Engineer: This site on Dps, a ferritin-like protein that protects DNA from oxidative damage, mixes hydrophobic side chains, charged groups and exposed loop backbone. A binder has to cover it while compensating polar groups for the water they lose.

The target sequence is: MLADNLKTLLATSVSLYVKAANFHWNIEGPNFPQYHEFLGDFYGEIYATIDTIAEYIRALDQYAPASLSRFAELTLIPDQTQQLSWDQMFTELLRDSNTTLDFLNTSFKVATNEDQQGIANFLAERIDAMQKHNWMMRSILKMSKA

The starting minibinder, 72 residues long, is: RRRRPSGRTRRLIRIAEILVRIADIILAILLEEISAVADDDDGDDEELARLTSLWIPTARFQSRLITWAQNQ

Analyst: All structures and outcomes here are computed predictions, with no measurement behind them. Each variant is built on the best design so far, the reference, and compared with it.

Engineer: The binder's R60 hydrogen-bonds to target T8 and the backbone of E73 and L74, and rests against L74. Is R to F at position 60 likely to harm binding?

Analyst: Yes, the predicted harm is large, and no reliable binding arrangement emerges. Phenylalanine cannot donate those hydrogen bonds, which probably explains it.

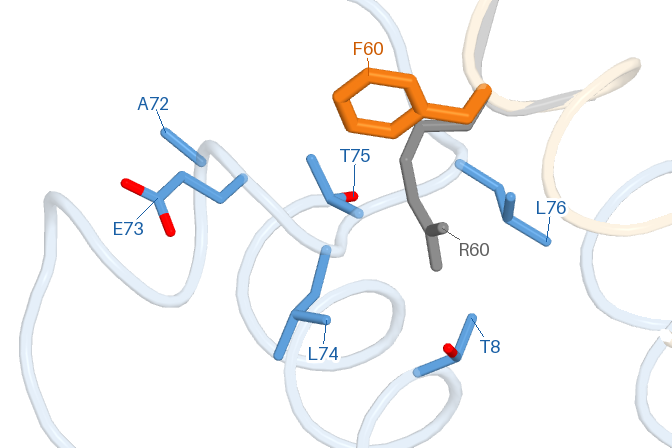
R to F at position 60, with the old side chain gray, the new one orange, and target residues including T8, E73 and L74 blue. Throughout, dashed lines are the polar contacts of just the one model drawn; the text counts only contacts that most of the models share.

Engineer: The binder's S35 hydrogen-bonds to target K109. Good or bad for binding: S to A at position 35?

Analyst: Neither, as modelled, so the reference stands. Alanine only grazes K109, suggesting that the serine's bond contributes little.

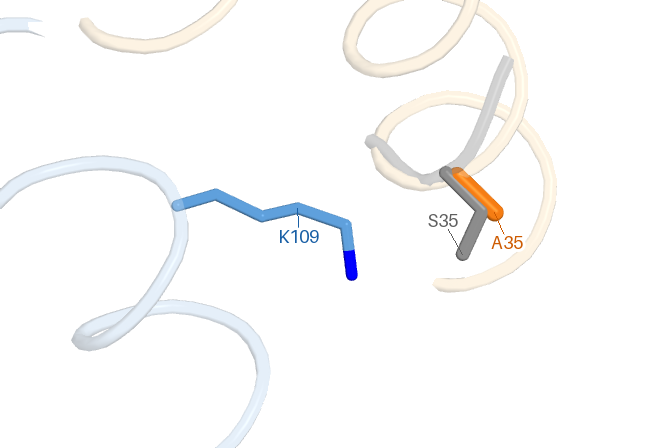
S to A at position 35, beside target K109.

Engineer: The binder's L48 contacts target K109, V110 and N113, while its W55 lies against L76 and F103. How does binding shift with L to Y at position 48 plus W to Y at position 55?

Analyst: It is predicted to shift sharply downward, with no dependable placement of the binder. Extra bulk at 48 or a smaller, hydroxyl-bearing ring at 55 could be responsible, but the effects are not separated.

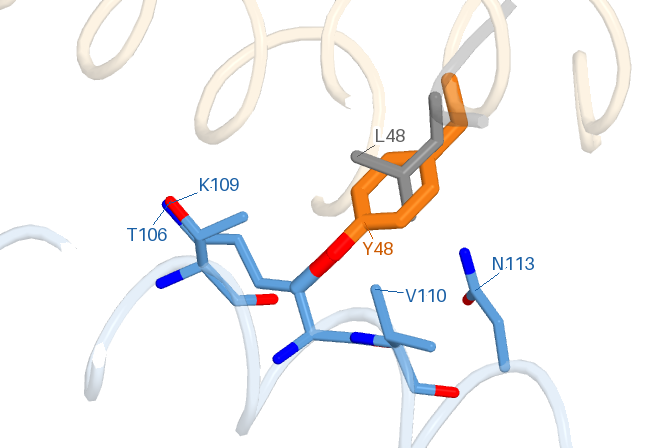
L to Y at position 48, with target T106, K109, V110 and N113.

Engineer: The binder's V37 has no consistent target contact. Rate V to A at position 37.

Analyst: Beneficial, by prediction, and this becomes the reference. Alanine has no consistent contact either. Binder D45 now packs against target N113 and binder S35 loses its bond to K109, but these changes do not clearly explain the gain.

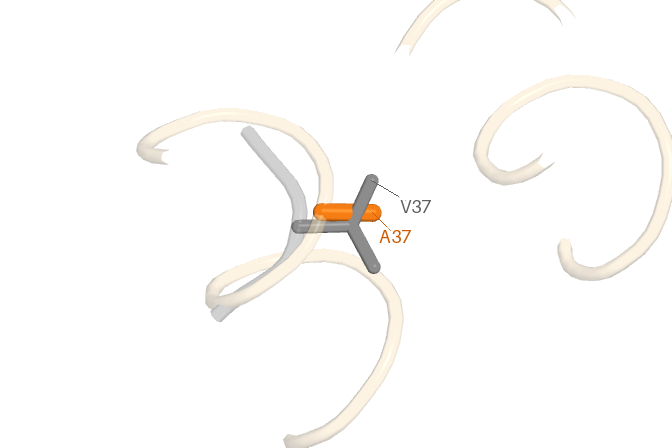
V to A at position 37, with no target residue near enough to draw.

Engineer: The binder's R64 hydrogen-bonds to the backbone of target E73. What is the expected outcome of R to P at position 64?

Analyst: Likely severely impaired relative to the reference, with no credible bound arrangement. Proline lacks a backbone amide hydrogen and probably disrupts the binder's second helix.

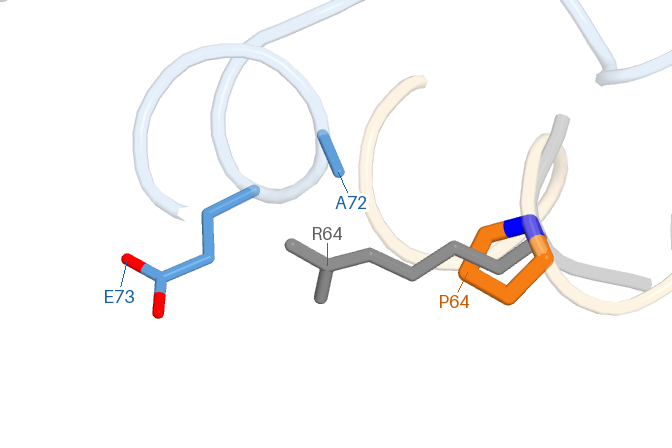
R to P at position 64, laid onto the earlier design's pose beside target A72 and E73.

Engineer: The binder's S35 now only brushes target K109. What is your verdict on S to D at position 35?

Analyst: Favourable; predicted binding goes up, and the replacement is kept. Aspartate forms a salt bridge with K109, and binder T52 gains contact with target M1. Charge pairing plausibly offers what neither serine nor alanine can.

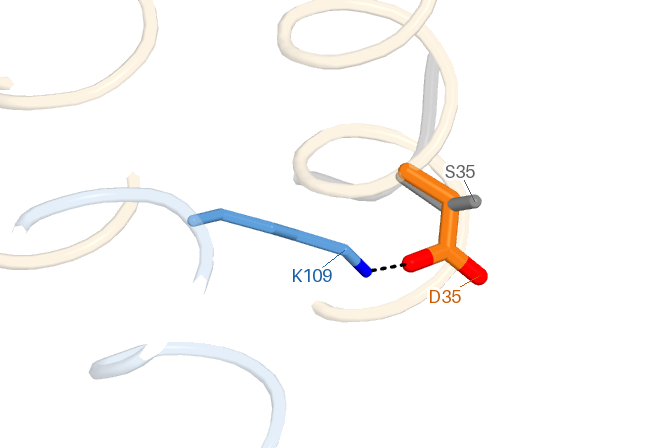
S to D at position 35, beside target K109.

Engineer: The binder's R2, in a loop, lightly touches target Q82. Is R to H at position 2 likely to hurt?

Analyst: No, it is predicted to be neutral, and R2 stays. Histidine finds no lasting partner, so this position seems peripheral.

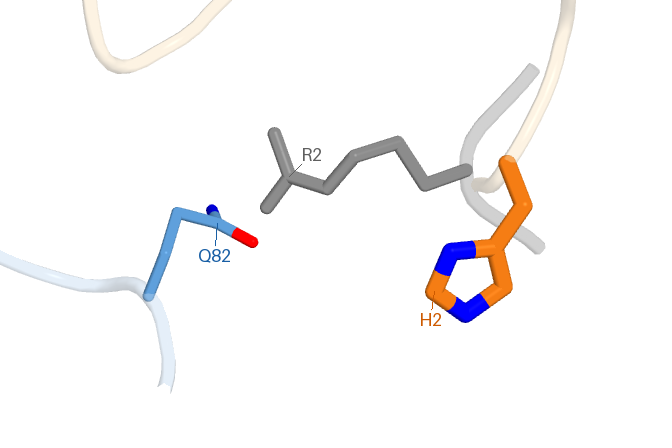
R to H at position 2, with target Q82.

Engineer: Return to the binder's R60, bonded to target T8, E73 and L74. Is R to K at position 60 good or bad?

Analyst: Bad for predicted binding. Lysine lies against target L74 and L76 without those hydrogen bonds, and binder T67 and Q70 each lose a contact with D79. Positive charge alone appears insufficient.

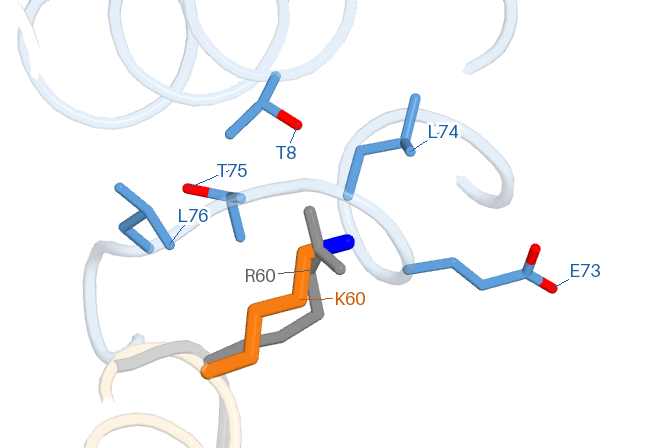
R to K at position 60, with target T8, E73, L74 and L76.

Engineer: The binder's P57, in the second helix, makes no stable target contact. Does binding shift with P to S at position 57?

Analyst: It shifts upward in the prediction, giving a new reference. Serine has no stable contact either, and binder Q70 loses its bond to target D79, so contacts do not explain this. Removing a proline may let the helix form more regularly.

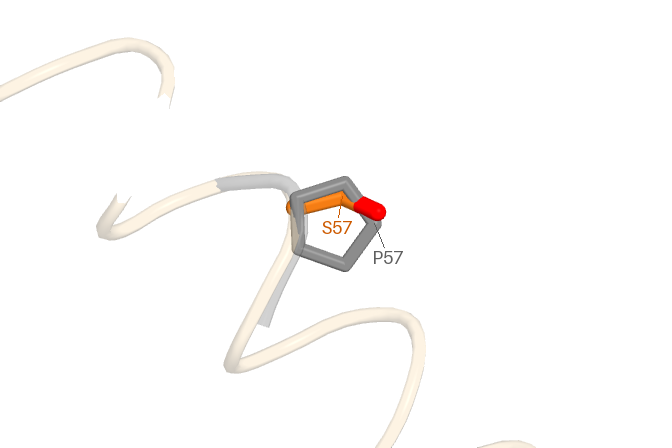
P to S at position 57, with no target residue close enough to show.

Engineer: The binder's W55 sits against target L76, D102 and F103. How do you rate W to F at position 55?

Analyst: Harmful, as modelled. Phenylalanine keeps D102 and F103 but loses L76, although binder A59 now touches that residue. The larger indole probably spans this patch better.

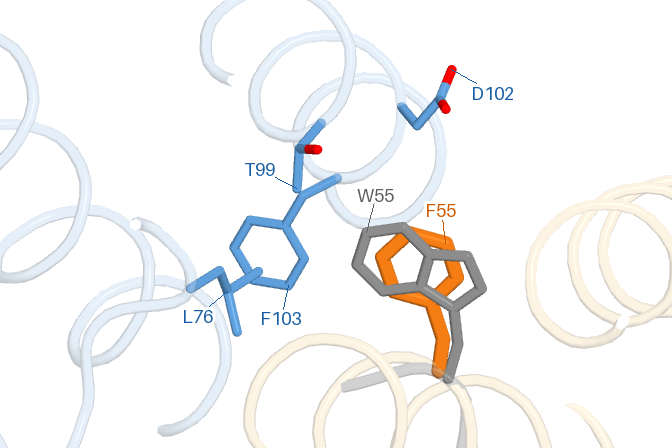
W to F at position 55, with target L76, T99, D102 and F103.

Engineer: The binder's D35 pairs with target K109, and its Q70 skims D79, Q80, Q82 and E92. What do you expect from D to F at position 35 with Q to E at position 70?

Analyst: Binding is expected to fall far below the reference. F35 contacts target N105 and K109, while binder D39 takes over the salt bridge. E70 bonds to target Q80 and pairs with R95, but approaches the negative E92. Losing D35, adding repulsion, or both may be to blame.

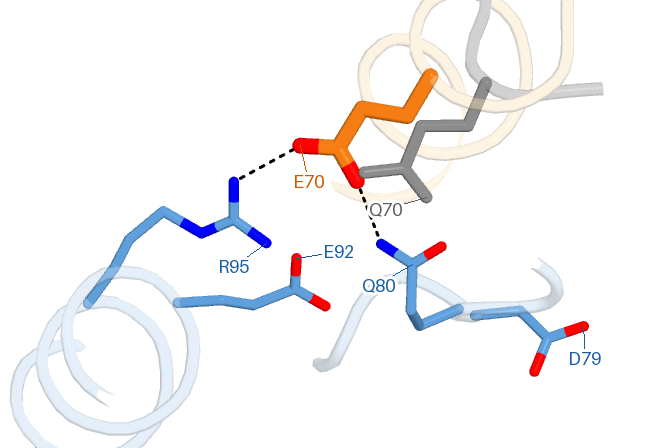
Q to E at position 70, with target D79, Q80, E92 and R95.

Engineer: Given binder R64's bond to the backbone of target E73, what is the verdict on R to K at position 64?

Analyst: Neutral; computed binding is flat, and R64 stays. Lysine bonds to the backbone of target A72 instead. That tolerance fits the idea that proline's problem is helix geometry.

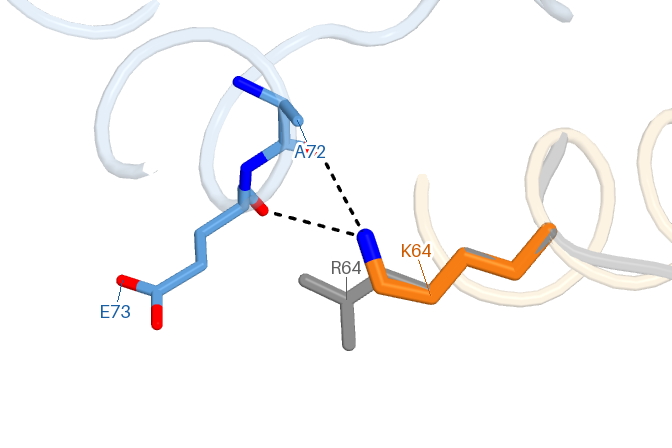
R to K at position 64, beside target A72 and E73.

Engineer: The binder's S63 touches target L76 and P78 and bonds to the I77 backbone, while its Q70 still has only glancing contacts. Is S to V at position 63 with Q to R at position 70 likely to be harmful?

Analyst: No, the prediction is neutral, and neither is kept. V63 packs against target L76, I77 and P78 without the hydrogen bond. R70 pairs with target E92 and bonds to the D79 backbone, but nears the positive K19. Binder R60, T67 and N71 each lose a hydrogen bond, so gains and losses may cancel.

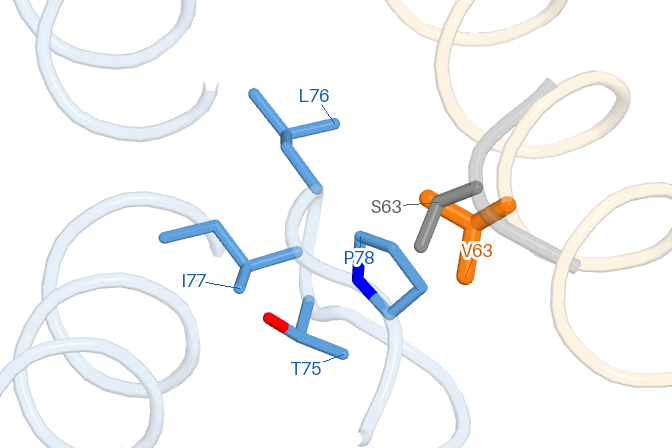
S to V at position 63, with target T75, L76, I77 and P78.

Engineer: The binder's R60 bridges target T8 and the loop backbone. Good or bad: R to H at position 60?

Analyst: Bad, by prediction. Histidine keeps only the bond to the backbone of target E73, probably lacking the reach and donors for the whole network.

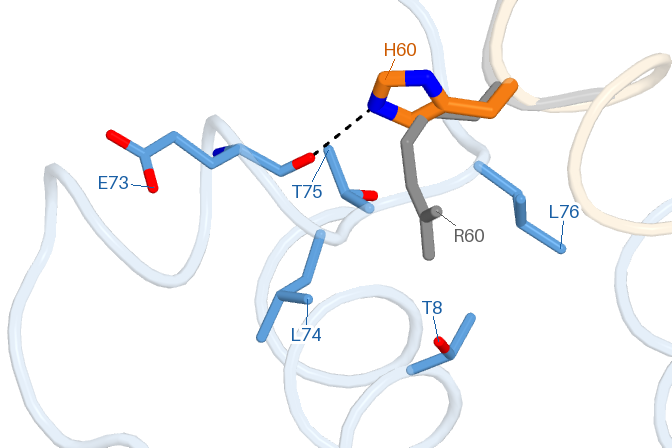
R to H at position 60, near target T8, E73 and L74.

Engineer: Starting from those same arginine contacts, how does binding shift with R to E at position 60?

Analyst: Steeply downward, as computed, and the binder's placement becomes uncertain. A carboxylate presumably suits this spot poorly because the target's backbone carbonyls need donors.

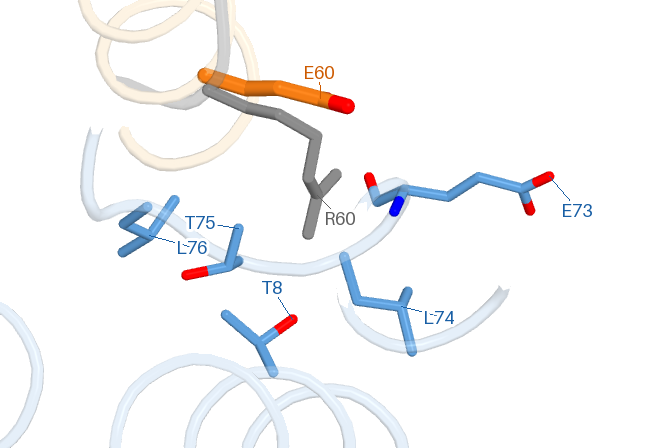
R to E at position 60, near target T8, E73 and L74.

Engineer: The binder's T52 rests on target T106 and V110, and its Q62 has no regular partner. Rate T to D at position 52 together with Q to R at position 62.

Analyst: Beneficial in the prediction, and both carry forward. D52 hydrogen-bonds to target N5 and retains V110, while R62 sits near the like-charged target R95. Binder A59 and I66 gain contacts with L76 and R95, respectively. The N5 bond may help, but neither replacement is assessed alone.

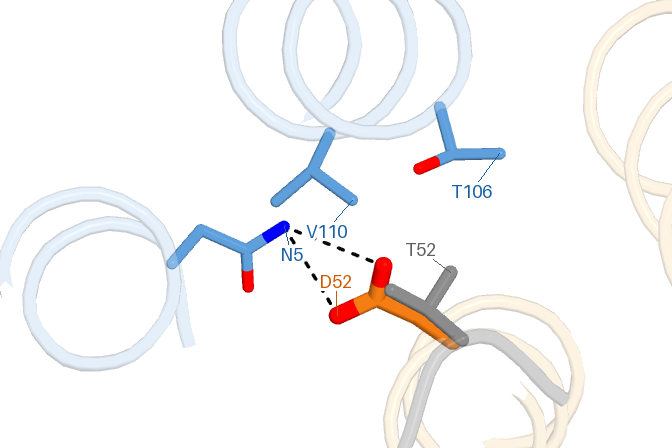
T to D at position 52, with target N5, T106 and V110.

Engineer: In this reference, binder R60 still bonds to target T8, E73 and L74. Report the expected outcome of R to D at position 60.

Analyst: Likely greatly impaired, with no trustworthy bound structure. Aspartate probably shares glutamate's mismatch, with even less reach.

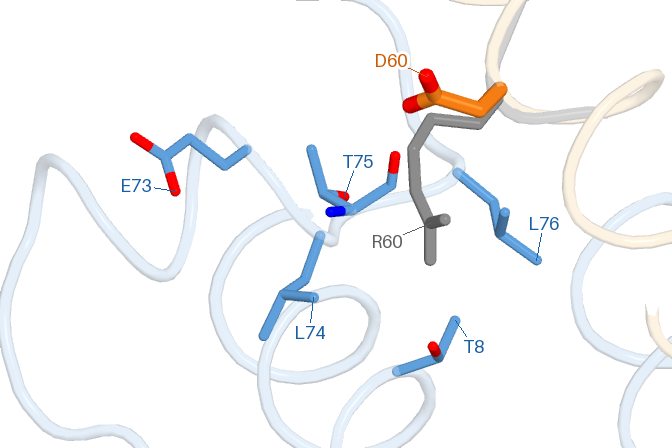
R to D at position 60, laid onto the earlier design's pose near target T8, E73 and L74.

Engineer: The binder's D52 bonds to target N5 and touches V110. What verdict would you give D to L at position 52?

Analyst: Unfavourable; predicted binding drops a long way. Leucine contacts target M1 and T106 instead. Binder Q70 gains a bond to E92, but binder L48, A59 and R60 lose their links to N113, L76 and E73, respectively. The larger, nonpolar side chain may both forfeit the N5 bond and displace the helix.

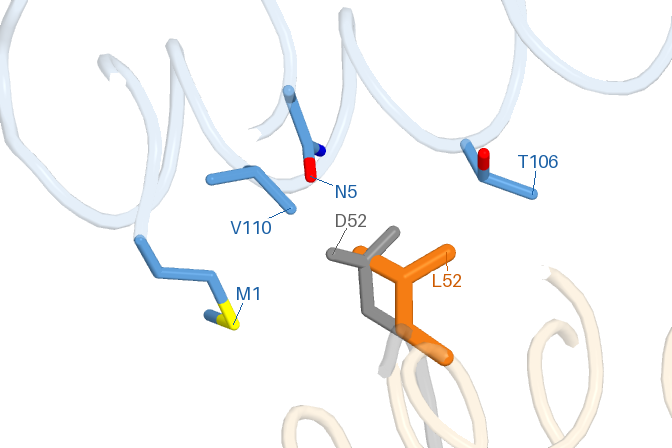
D to L at position 52, with target M1, N5, T106 and V110.

Engineer: Which design comes out best overall?

Analyst: The one with S to D at position 35, V to A at 37, T to D at 52, P to S at 57 and Q to R at 62. It is predicted to bind far better than the start, with a confidently modelled interface.

Its sequence is: RRRRPSGRTRRLIRIAEILVRIADIILAILLEEIDAAADDDDGDDEELARLDSLWISTARFRSRLITWAQNQ

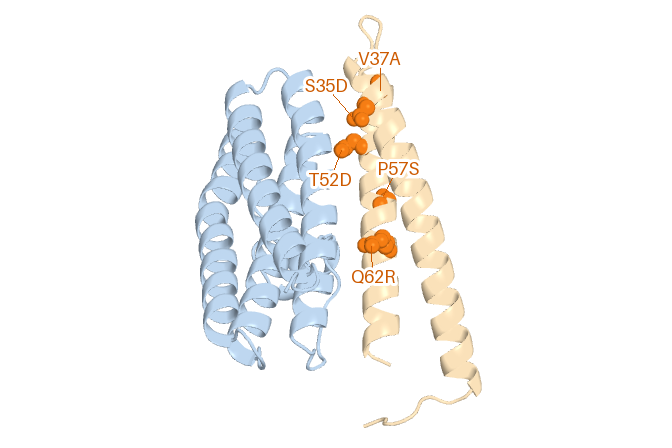
The final complex, with the target pale blue, the binder pale orange and side chains that differ from the start as orange spheres.

Engineer: What does this target want from a binder?

Analyst: The predictions favour arginine at binder position 60, donating hydrogen bonds to target T8 and the loop backbone, and tryptophan at 55, spanning L76, D102 and F103. They also favour aspartate at 35, facing target K109, and aspartate over leucine at 52, near N5. Alanine at 37 and serine at 57 appear to help indirectly, while position 2 tolerates histidine and 64 tolerates lysine.

They disfavour proline at 57 or 64 in the second helix, phenylalanine at 55, and every alternative tried at 60, especially phenylalanine and the acids. Tyrosines at 48 and 55 together, and F35 with E70, are also combinations to avoid.